# Reading a minibinder interface on a winged helix regulator

The target was a winged helix-turn-helix transcriptional regulator from Erythrobacteraceae, possibly one domain of it: MTDSSNPERCPSIEALRALAHASRLKILCTIGEGRLSVGEIEEATGIGQPGLSQQLRILRDAGLVVGERLAKQVFYIVDRSVLDDLVARIGAIIPRDASNTPRSPDTKSKPGSGAAFARVLR

The starting design was a 77-residue minibinder: SLEELLEKQIKILKQFLGEGFELEDILEYLEDREANNPEMSAEFIVKILEQLEEQVEDEEQKEKVKELLAYFRAEAQ

Folding the sequences together gives this model.
Amino acid sequence: MTDSSNPERCPSIEALRALAHASRLKILCTIGEGRLSVGEIEEATGIGQPGLSQQLRILRDAGLVVGERLAKQVFYIVDRSVLDDLVARIGAIIPRDASNTPRSPDTKSKPGSGAAFARVLR
Amino acid sequence: SLEELLEKQIKILKQFLGEGFELEDILEYLEDREANNPEMSAEFIVKILEQLEEQVEDEEQKEKVKELLAYFRAEAQ
């Protein structure tokens, strides 16, 4: 059972589905690096209840937000590590090969690119 | 007005109940309103829930309303 985890490098479809909604993106952007109660999120986004609680549950189930109880209120924060992992997996669909290959036209210096062509004509 | 606020809250709570939200989600909503809206005292929330109980026909929904009532009645004391 070697190397069967290669398909797992792709982003989770469930995580992508949780992001792929206008209201949920608005909630995430509104919380940002902050920490907001349900009422503060409602006021800032204009998303009414019970729809807001439904969207927060979807985000929570996907791990994109965490509810933290303080006294009798729950405050929501965005889970940056979950979000960063998703972004990294999206980027890995076409890996950036910056450390292995200087294929930039500037570094290759082959005739045929505008800037590289000017260098060749010295 | 308080009457408009009461009617608005009953409509919202009926939606929570009809969509099958867990008791904890409804409590989270009401406690947040209580903390951030001076008109949403525990005593006023009890009035909302008493009127809601009279309008709810589903047995499971009534049980959730009764549990919420017990919670906020204790808090209003």
């Amino acid at each position: 059972m070697t190397d069967s985890s290669n398909p797992e490098r792709c982003p989770s479809i469930e995580a992508l589905r949780a992001l792929a909604h206008a209201s949920r993106l608005k909630i995430l952007c509104t919380i940002g690096e902050g920490r907001l109660s349900v009422g503060e999120i409602e006021e800032a986004t204009g998303i009414g209840q019970p729809g807001l609680s439904q969207q927060l549950r979807i985000l929570r189930d996907a791990g994109l937000v965490v509810g933290e109880r303080l006294a009798k209120q729950v405050f929501y924060i965005v889970d940056r590590s979950v979000l960063d992992d998703l972004v990294a997996r999206i980027g890995a669909i076409i890996p950036r090969d910056a450390s292995n290959t200087p294929r930039s036209p500037d570094t290759k210096s082959k005739p045929g690119s505008g800037a590289a062509f000017a260098r060749v004509l010295r | 007005s308080l009457e408009e606020l009461l009617e608005k809250q009953i409509k919202i709570l009926k939606q929570f109940l009809g969509e099958g939200f867990e008791l904890e989600d409804i409590l989270e909503y009401l406690e947040d309103r209580e903390a951030n809206n001076p008109e949403m005292s525990a005593e006023f929330i009890v009035k909302i829930l008493e009127q809601l109980e009279e309008q709810v026909e589903d047995e499971e929904q009534k049980e959730k309303v009764k549990e919420l009532l017990a919670y906020f009645r204790a808090e209003a004391q």

The site spanned a helical patch of the target around P50, Q54 and R57, a stretch from S37 to E43, and a largely strand surface from R69 to Y76. The binder's first helix and the following loop faced P50, its second helix ran across the site, and its fourth reached K72.

All structures and binding effects described here came from prediction, not from laboratory measurement. At each step, a script edited the best design so far, called the reference, and the result was compared with it.

## The P50 patch and the binder's acidic residues

Step 1 tried F21D in the binder's loop, and the modelled interface deteriorated. The phenylalanine had lain against the target's P50, S53, Q54 and R57, whereas aspartate reached only Q54. New hydrogen bonds to Q54, from D21 and the binder's E19, apparently did not repay the lost nonpolar contact.

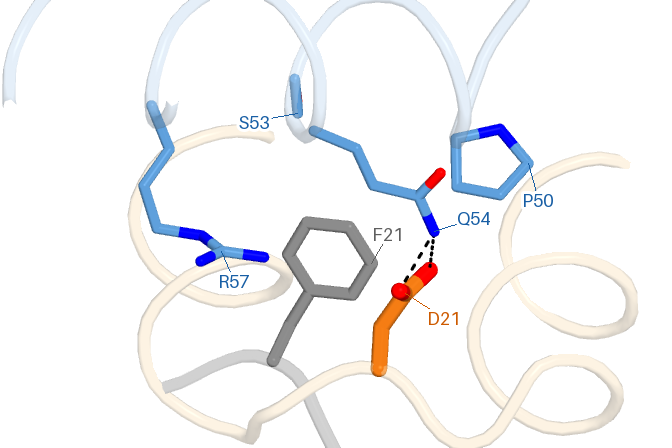
F21D beside target residues P50, S53, Q54 and R57, with the old side chain in gray, the new one in orange and the target's residues in blue. Only one of the repeated predictions is pictured each time, with dashes for its possible hydrogen bonds; a bond that most other predictions lack is treated as absent in the text.

With E28L in the second helix, step 2, the modelled interface deteriorated sharply. Glutamate had rested on the target's V38 and V74 and hydrogen-bonded to Y76. Leucine might seem suited to the valines, but it cannot make that bond, which may be why the binder could no longer be placed reliably.

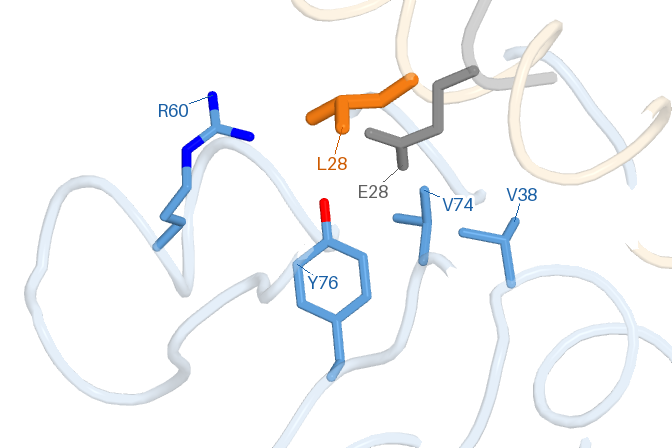
E28L with target residues V38, R60, V74 and Y76.

Step 3 was F16M in the first helix, and the modelled interface deteriorated. The ring had covered the target's Q49, P50 and S53, while methionine kept only P50. A flexible chain was probably a poor substitute for a broad, flat face.

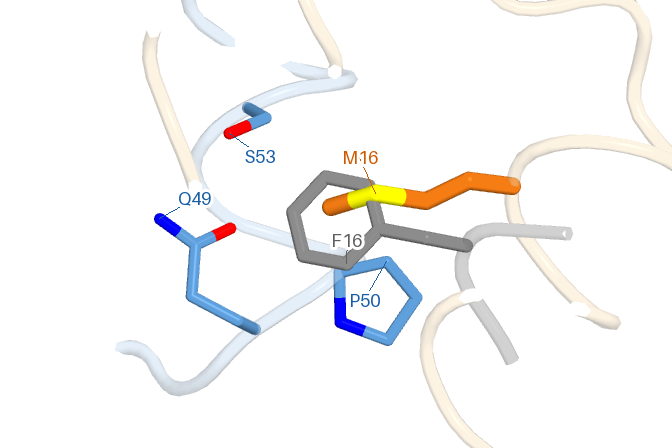
F16M with target residues Q49, P50 and S53.

F16V followed in step 4, bringing a steep deterioration in the modelled interface. No dependable binding arrangement emerged. Valine is shorter still, and likely could not span the patch the ring had covered.

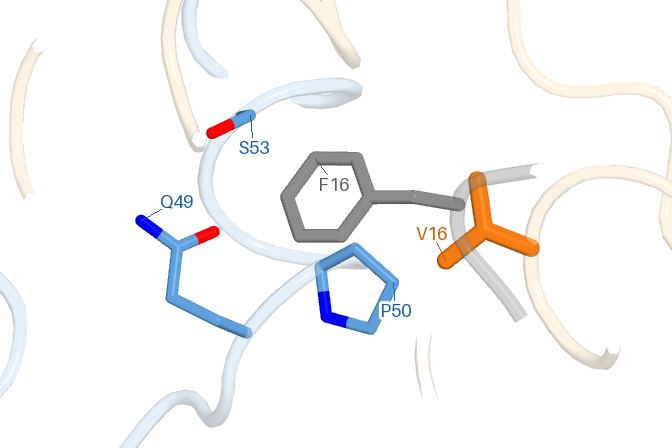
F16V with target residues Q49, P50 and S53.

Step 5 paired D25V in the second helix with E75R in the fourth, and the modelled interface deteriorated greatly. The original acids had formed salt bridges with the target's R57 and K72, respectively. Removing one charge and reversing the other left the binder's position uncertain, though neither edit could be blamed separately.

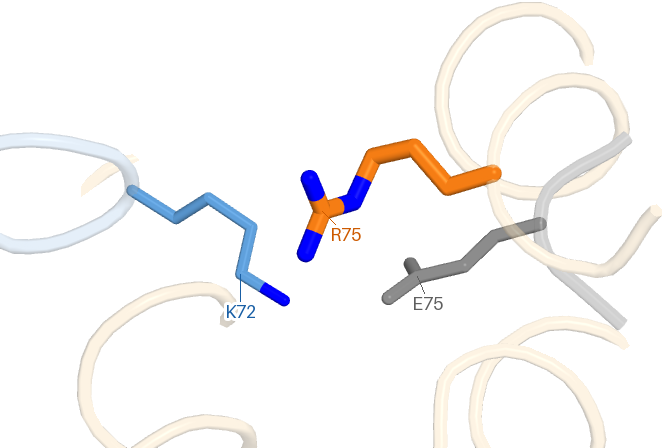
E75R with the target's K72.

## The second helix and the contacts around it

Step 6 introduced N36R, and the modelled interface improved. Asparagine, in the second helix, had only grazed the target's S37 and Q73. Arginine lay along G39 and E40 and formed a salt bridge with E43, so its reach and positive charge seemed to suit this acidic patch. The binder's E34 also gained a salt bridge with K72, while E28 lost touch with V38. This design became the reference.

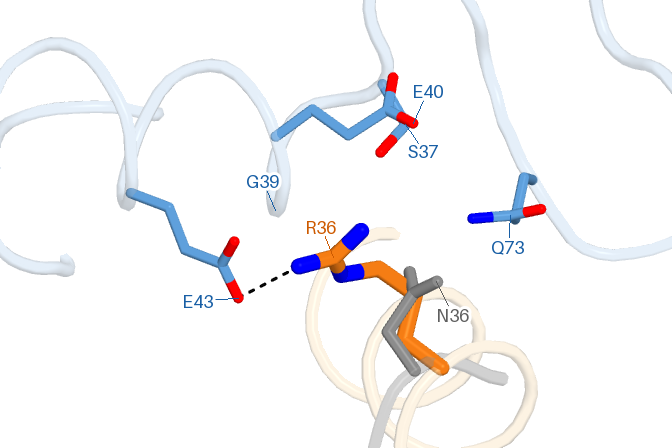
N36R with target residues S37, G39, E40, E43 and Q73.

In step 7, F21V came with E31Q, and the modelled interface improved greatly. Where phenylalanine had touched the target's P50, S53 and Q54, valine touched only Q54. In the second helix, Q31 replaced a salt bridge to R69 with a hydrogen bond and stayed against K72.

Elsewhere, the binder's E19 settled against P50, E22 against R57 and E28 against V38. A compact nonpolar residue at 21 may have let its neighbours sit closer, but neither edit was tried alone. Both joined N36R in the new reference.

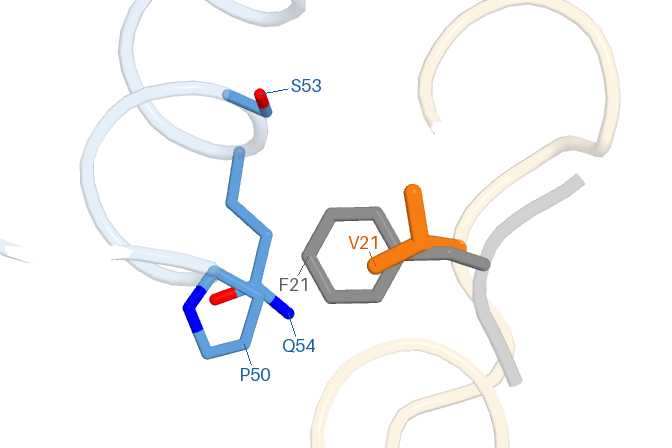
F21V with target residues P50, S53 and Q54.

Step 8 combined Y29F and E34K in the second helix, and the modelled interface deteriorated badly. Y29 had leaned on the target's Q49, and E34 had paired with K72. The new complex was too uncertain to read. Lysine facing lysine was a plausible cause, though the missing tyrosine hydroxyl could also have mattered.

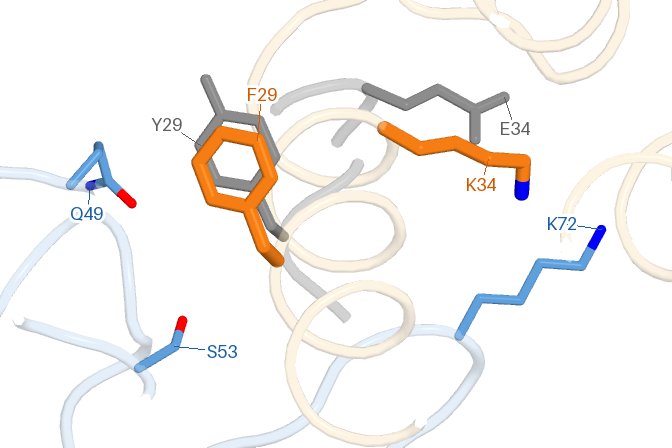
Y29F and E34K with target residues Q49, S53 and K72.

The modelled interface deteriorated markedly with F16L and E75K, step 9. Leucine kept the target's Q49 and P50 but missed S53, and K75 put a positive charge beside K72 in place of a salt bridge. The binder's E34 also lost its bridge to K72, and V21 left Q54. Reduced packing and repulsion may both have contributed.

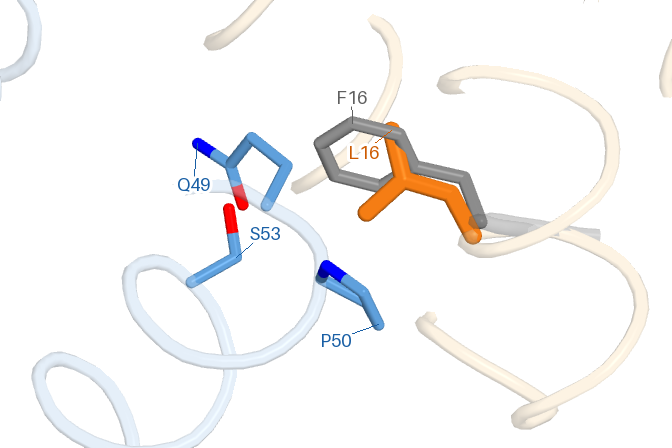
F16L with target residues Q49, P50 and S53.

Step 10, D32V in the second helix, made the modelled interface deteriorate severely. Aspartate had sat against the target's V38 and hydrogen-bonded to S37, Q73 and the backbone of G39. Valine's side chain can form none of those bonds, which probably explained why no convincing complex was found.

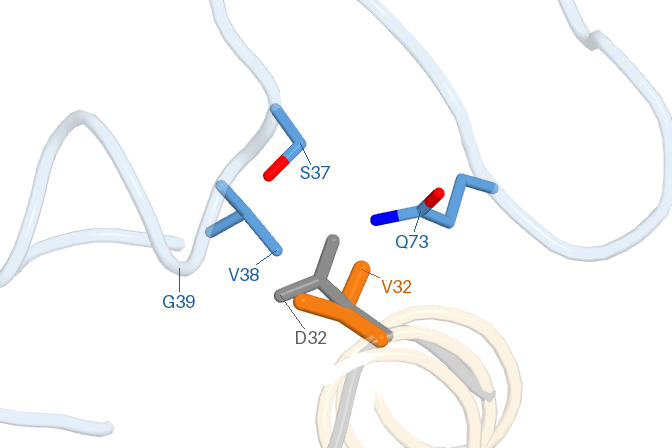
D32V, laid onto the earlier design's pose, with target residues S37, V38, G39 and Q73.

## The end of the first helix and the loop

Step 11 placed E22W in the loop, and the modelled interface deteriorated. Both side chains rested against the target's R57, so the contacts did not explain the change. Losing a negative charge near arginine was one possibility.

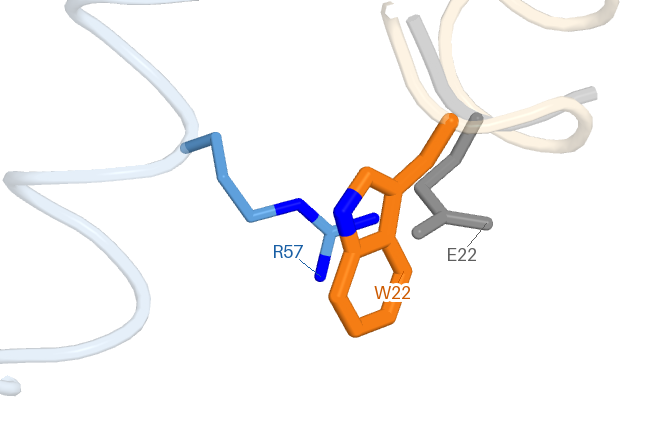
E22W with the target's R57.

After E19V in the first helix, step 12, the modelled interface deteriorated substantially. Valine touched the target's P50 just as glutamate had, leaving no clear explanation in the contacts. Valine's poorer fit in helices, or the loss of the acid, might have been responsible.

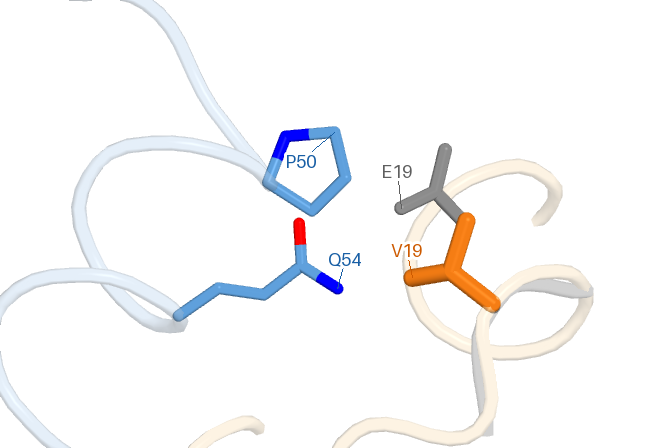
E19V with target residues P50 and Q54.

Step 13 joined E19Y to E22D, and the modelled interface deteriorated heavily. Tyrosine stayed against the target's P50, and D22 gained a salt bridge with R57, while the binder's E28 lost V38. Alongside the previous step, this suggested that glutamate at 19 offered more than packing, although E22D may have shared the cost.

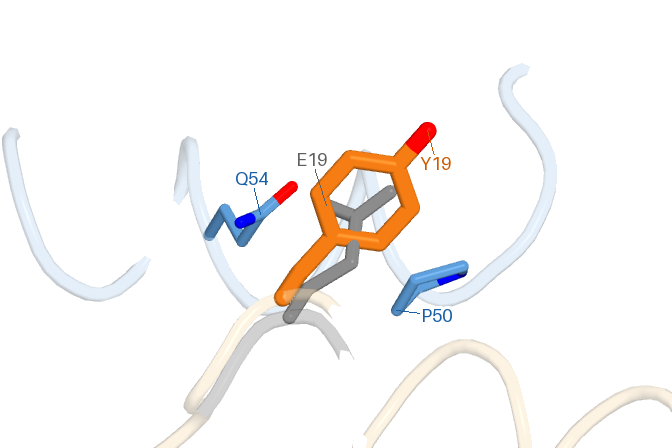
E19Y with target residues P50 and Q54.

## Across the site, from P50 to K72

Step 14 made F16L and D32Q, and the modelled interface deteriorated drastically. The binder had no trustworthy placement once the ring on the target's P50 patch and the aspartate by S37, G39 and Q73 were both replaced. Glutamine can hydrogen-bond, but it is longer and neutral, so it may have fitted that site poorly. The effects could not be separated.

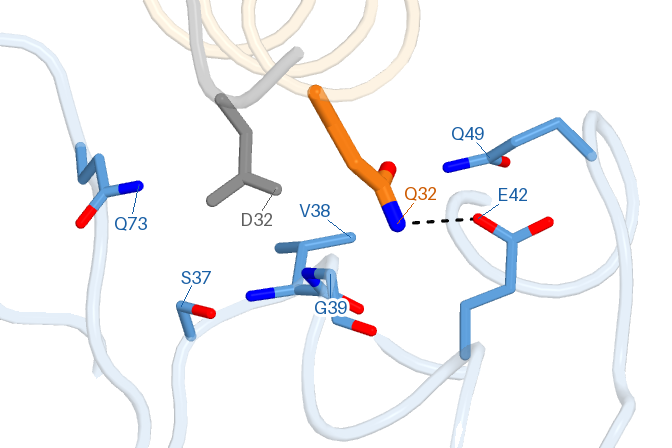
D32Q with target residues S37, V38, G39, E42, Q49 and Q73.

V21L and R36K, in step 15, produced a large deterioration in the modelled interface. Leucine touched more of the target than valine had, adding P50 and S53 to Q54. Lysine kept the positive charge but lost the salt bridge with E43 and only brushed its surroundings. Arginine's reach may have been missed, or extra bulk at 21 may have hurt.

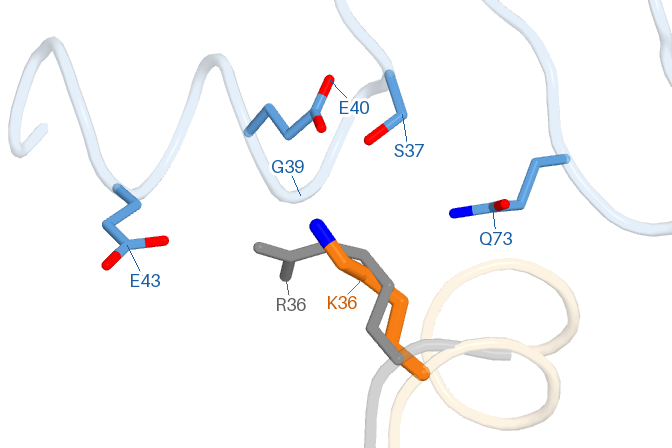
R36K with target residues S37, G39, E40, E43 and Q73.

Step 16 tested V21T, and the modelled interface deteriorated. Threonine resembles valine in shape, with a hydroxyl replacing a methyl, yet it merely skimmed the target's P50 and Q54. The binder's R36 also lost contact with E40. As with aspartate earlier, polarity seemed unwelcome at 21.

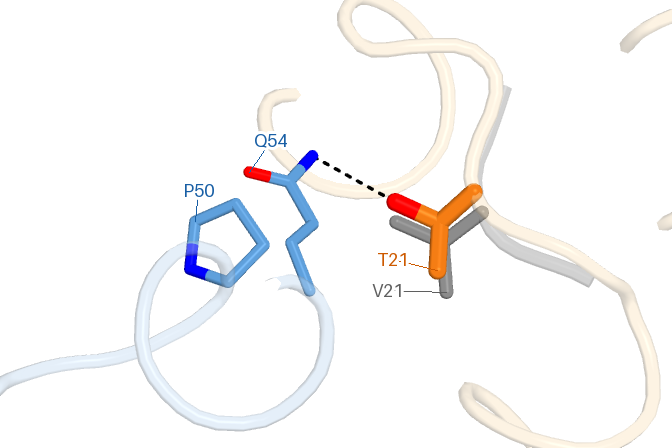
V21T with target residues P50 and Q54.

With F16A and E28G in step 17, the modelled interface deteriorated steeply. These edits removed the ring on the target's Q49, P50 and S53, and the side chain on V38, V74 and Y76. The prediction gave no reliable complex, consistent with earlier single edits at both positions. Glycine may also have loosened the second helix.

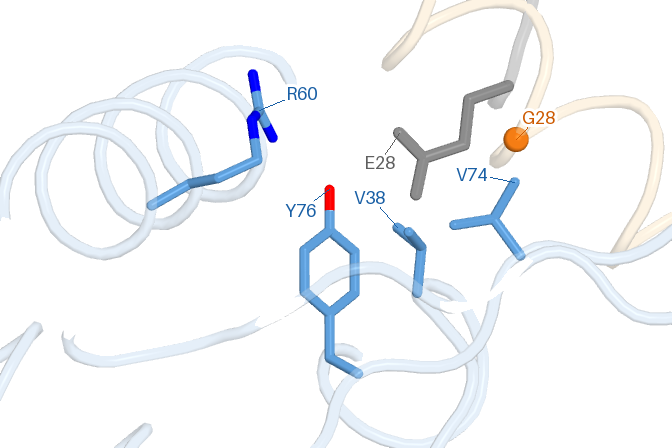
E28G with target residues V38, R60, V74 and Y76.

Step 18 brought Y29K and E34W, and the modelled interface deteriorated greatly. The ring beside the target's Q49 and the acid paired with K72 were both gone, and the binder's placement became doubtful. These positions had only been changed together, so their separate importance remained unknown.

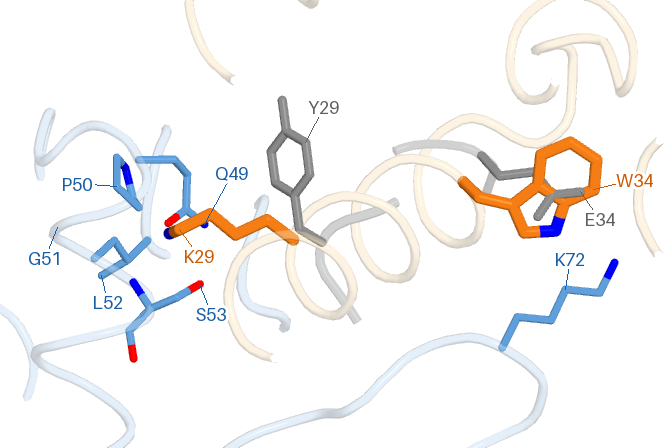
E34W and Y29K, laid onto the earlier design's pose, with target residues Q49, P50, G51, L52, S53 and K72.

For R36P with E75L, step 19, the modelled interface deteriorated sharply. Neither replacement could keep the earlier salt bridges, to the target's E43 and K72 respectively, and proline could also have distorted the second helix. No credible arrangement was found to tell these causes apart.

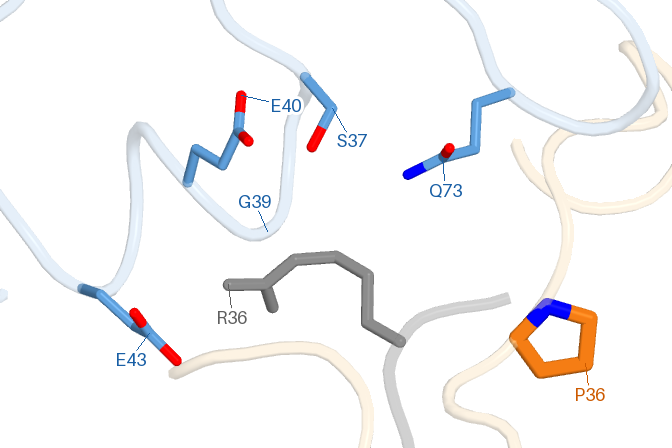
R36P, laid onto the earlier design's pose, with target residues S37, G39, E40, E43 and Q73.

## The whole interface

The best design was the reference from step 7, carrying F21V, E31Q and N36R. Its modelled interface was confidently predicted and greatly improved over the start.

Its sequence was: SLEELLEKQIKILKQFLGEGVELEDILEYLQDREARNPEMSAEFIVKILEQLEEQVEDEEQKEKVKELLAYFRAEAQ

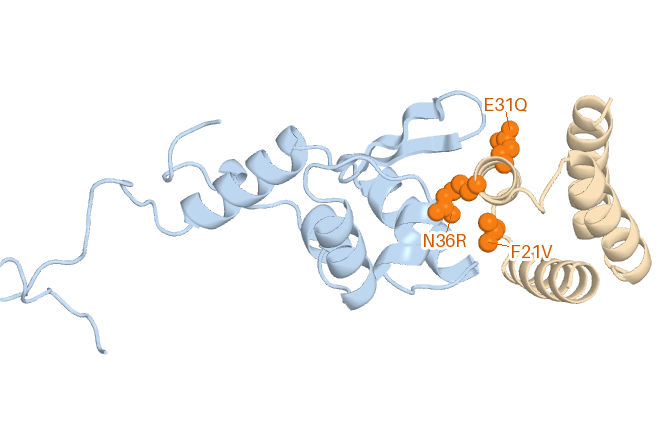
The whole final complex, with the target in pale blue, the binder in pale orange and the side chains that differ from the start as orange spheres.

Against this target, the predictions favored a broad ring at binder position 16, where phenylalanine covered Q49, P50 and S53. They favored glutamate at 28 for the target's V38, V74 and Y76, and aspartate at 32 for its S37, G39 and Q73. Arginine at 36 reached the target's E43, while compact, nonpolar valine at 21 did well in combination with glutamine at 31.

The predictions also favored keeping the binder's E19 and E22, for less clear reasons. Evidence for acids at 25, 34 and 75, facing the target's R57, R60 and K72, and for tyrosine at 29, came only from paired edits. They argued against shrinking the side chain at 16, making 21 polar, replacing the hydrogen-bonding acids at 28 and 32 with nonpolar residues, and, more tentatively, placing positive charge beside the target's K72.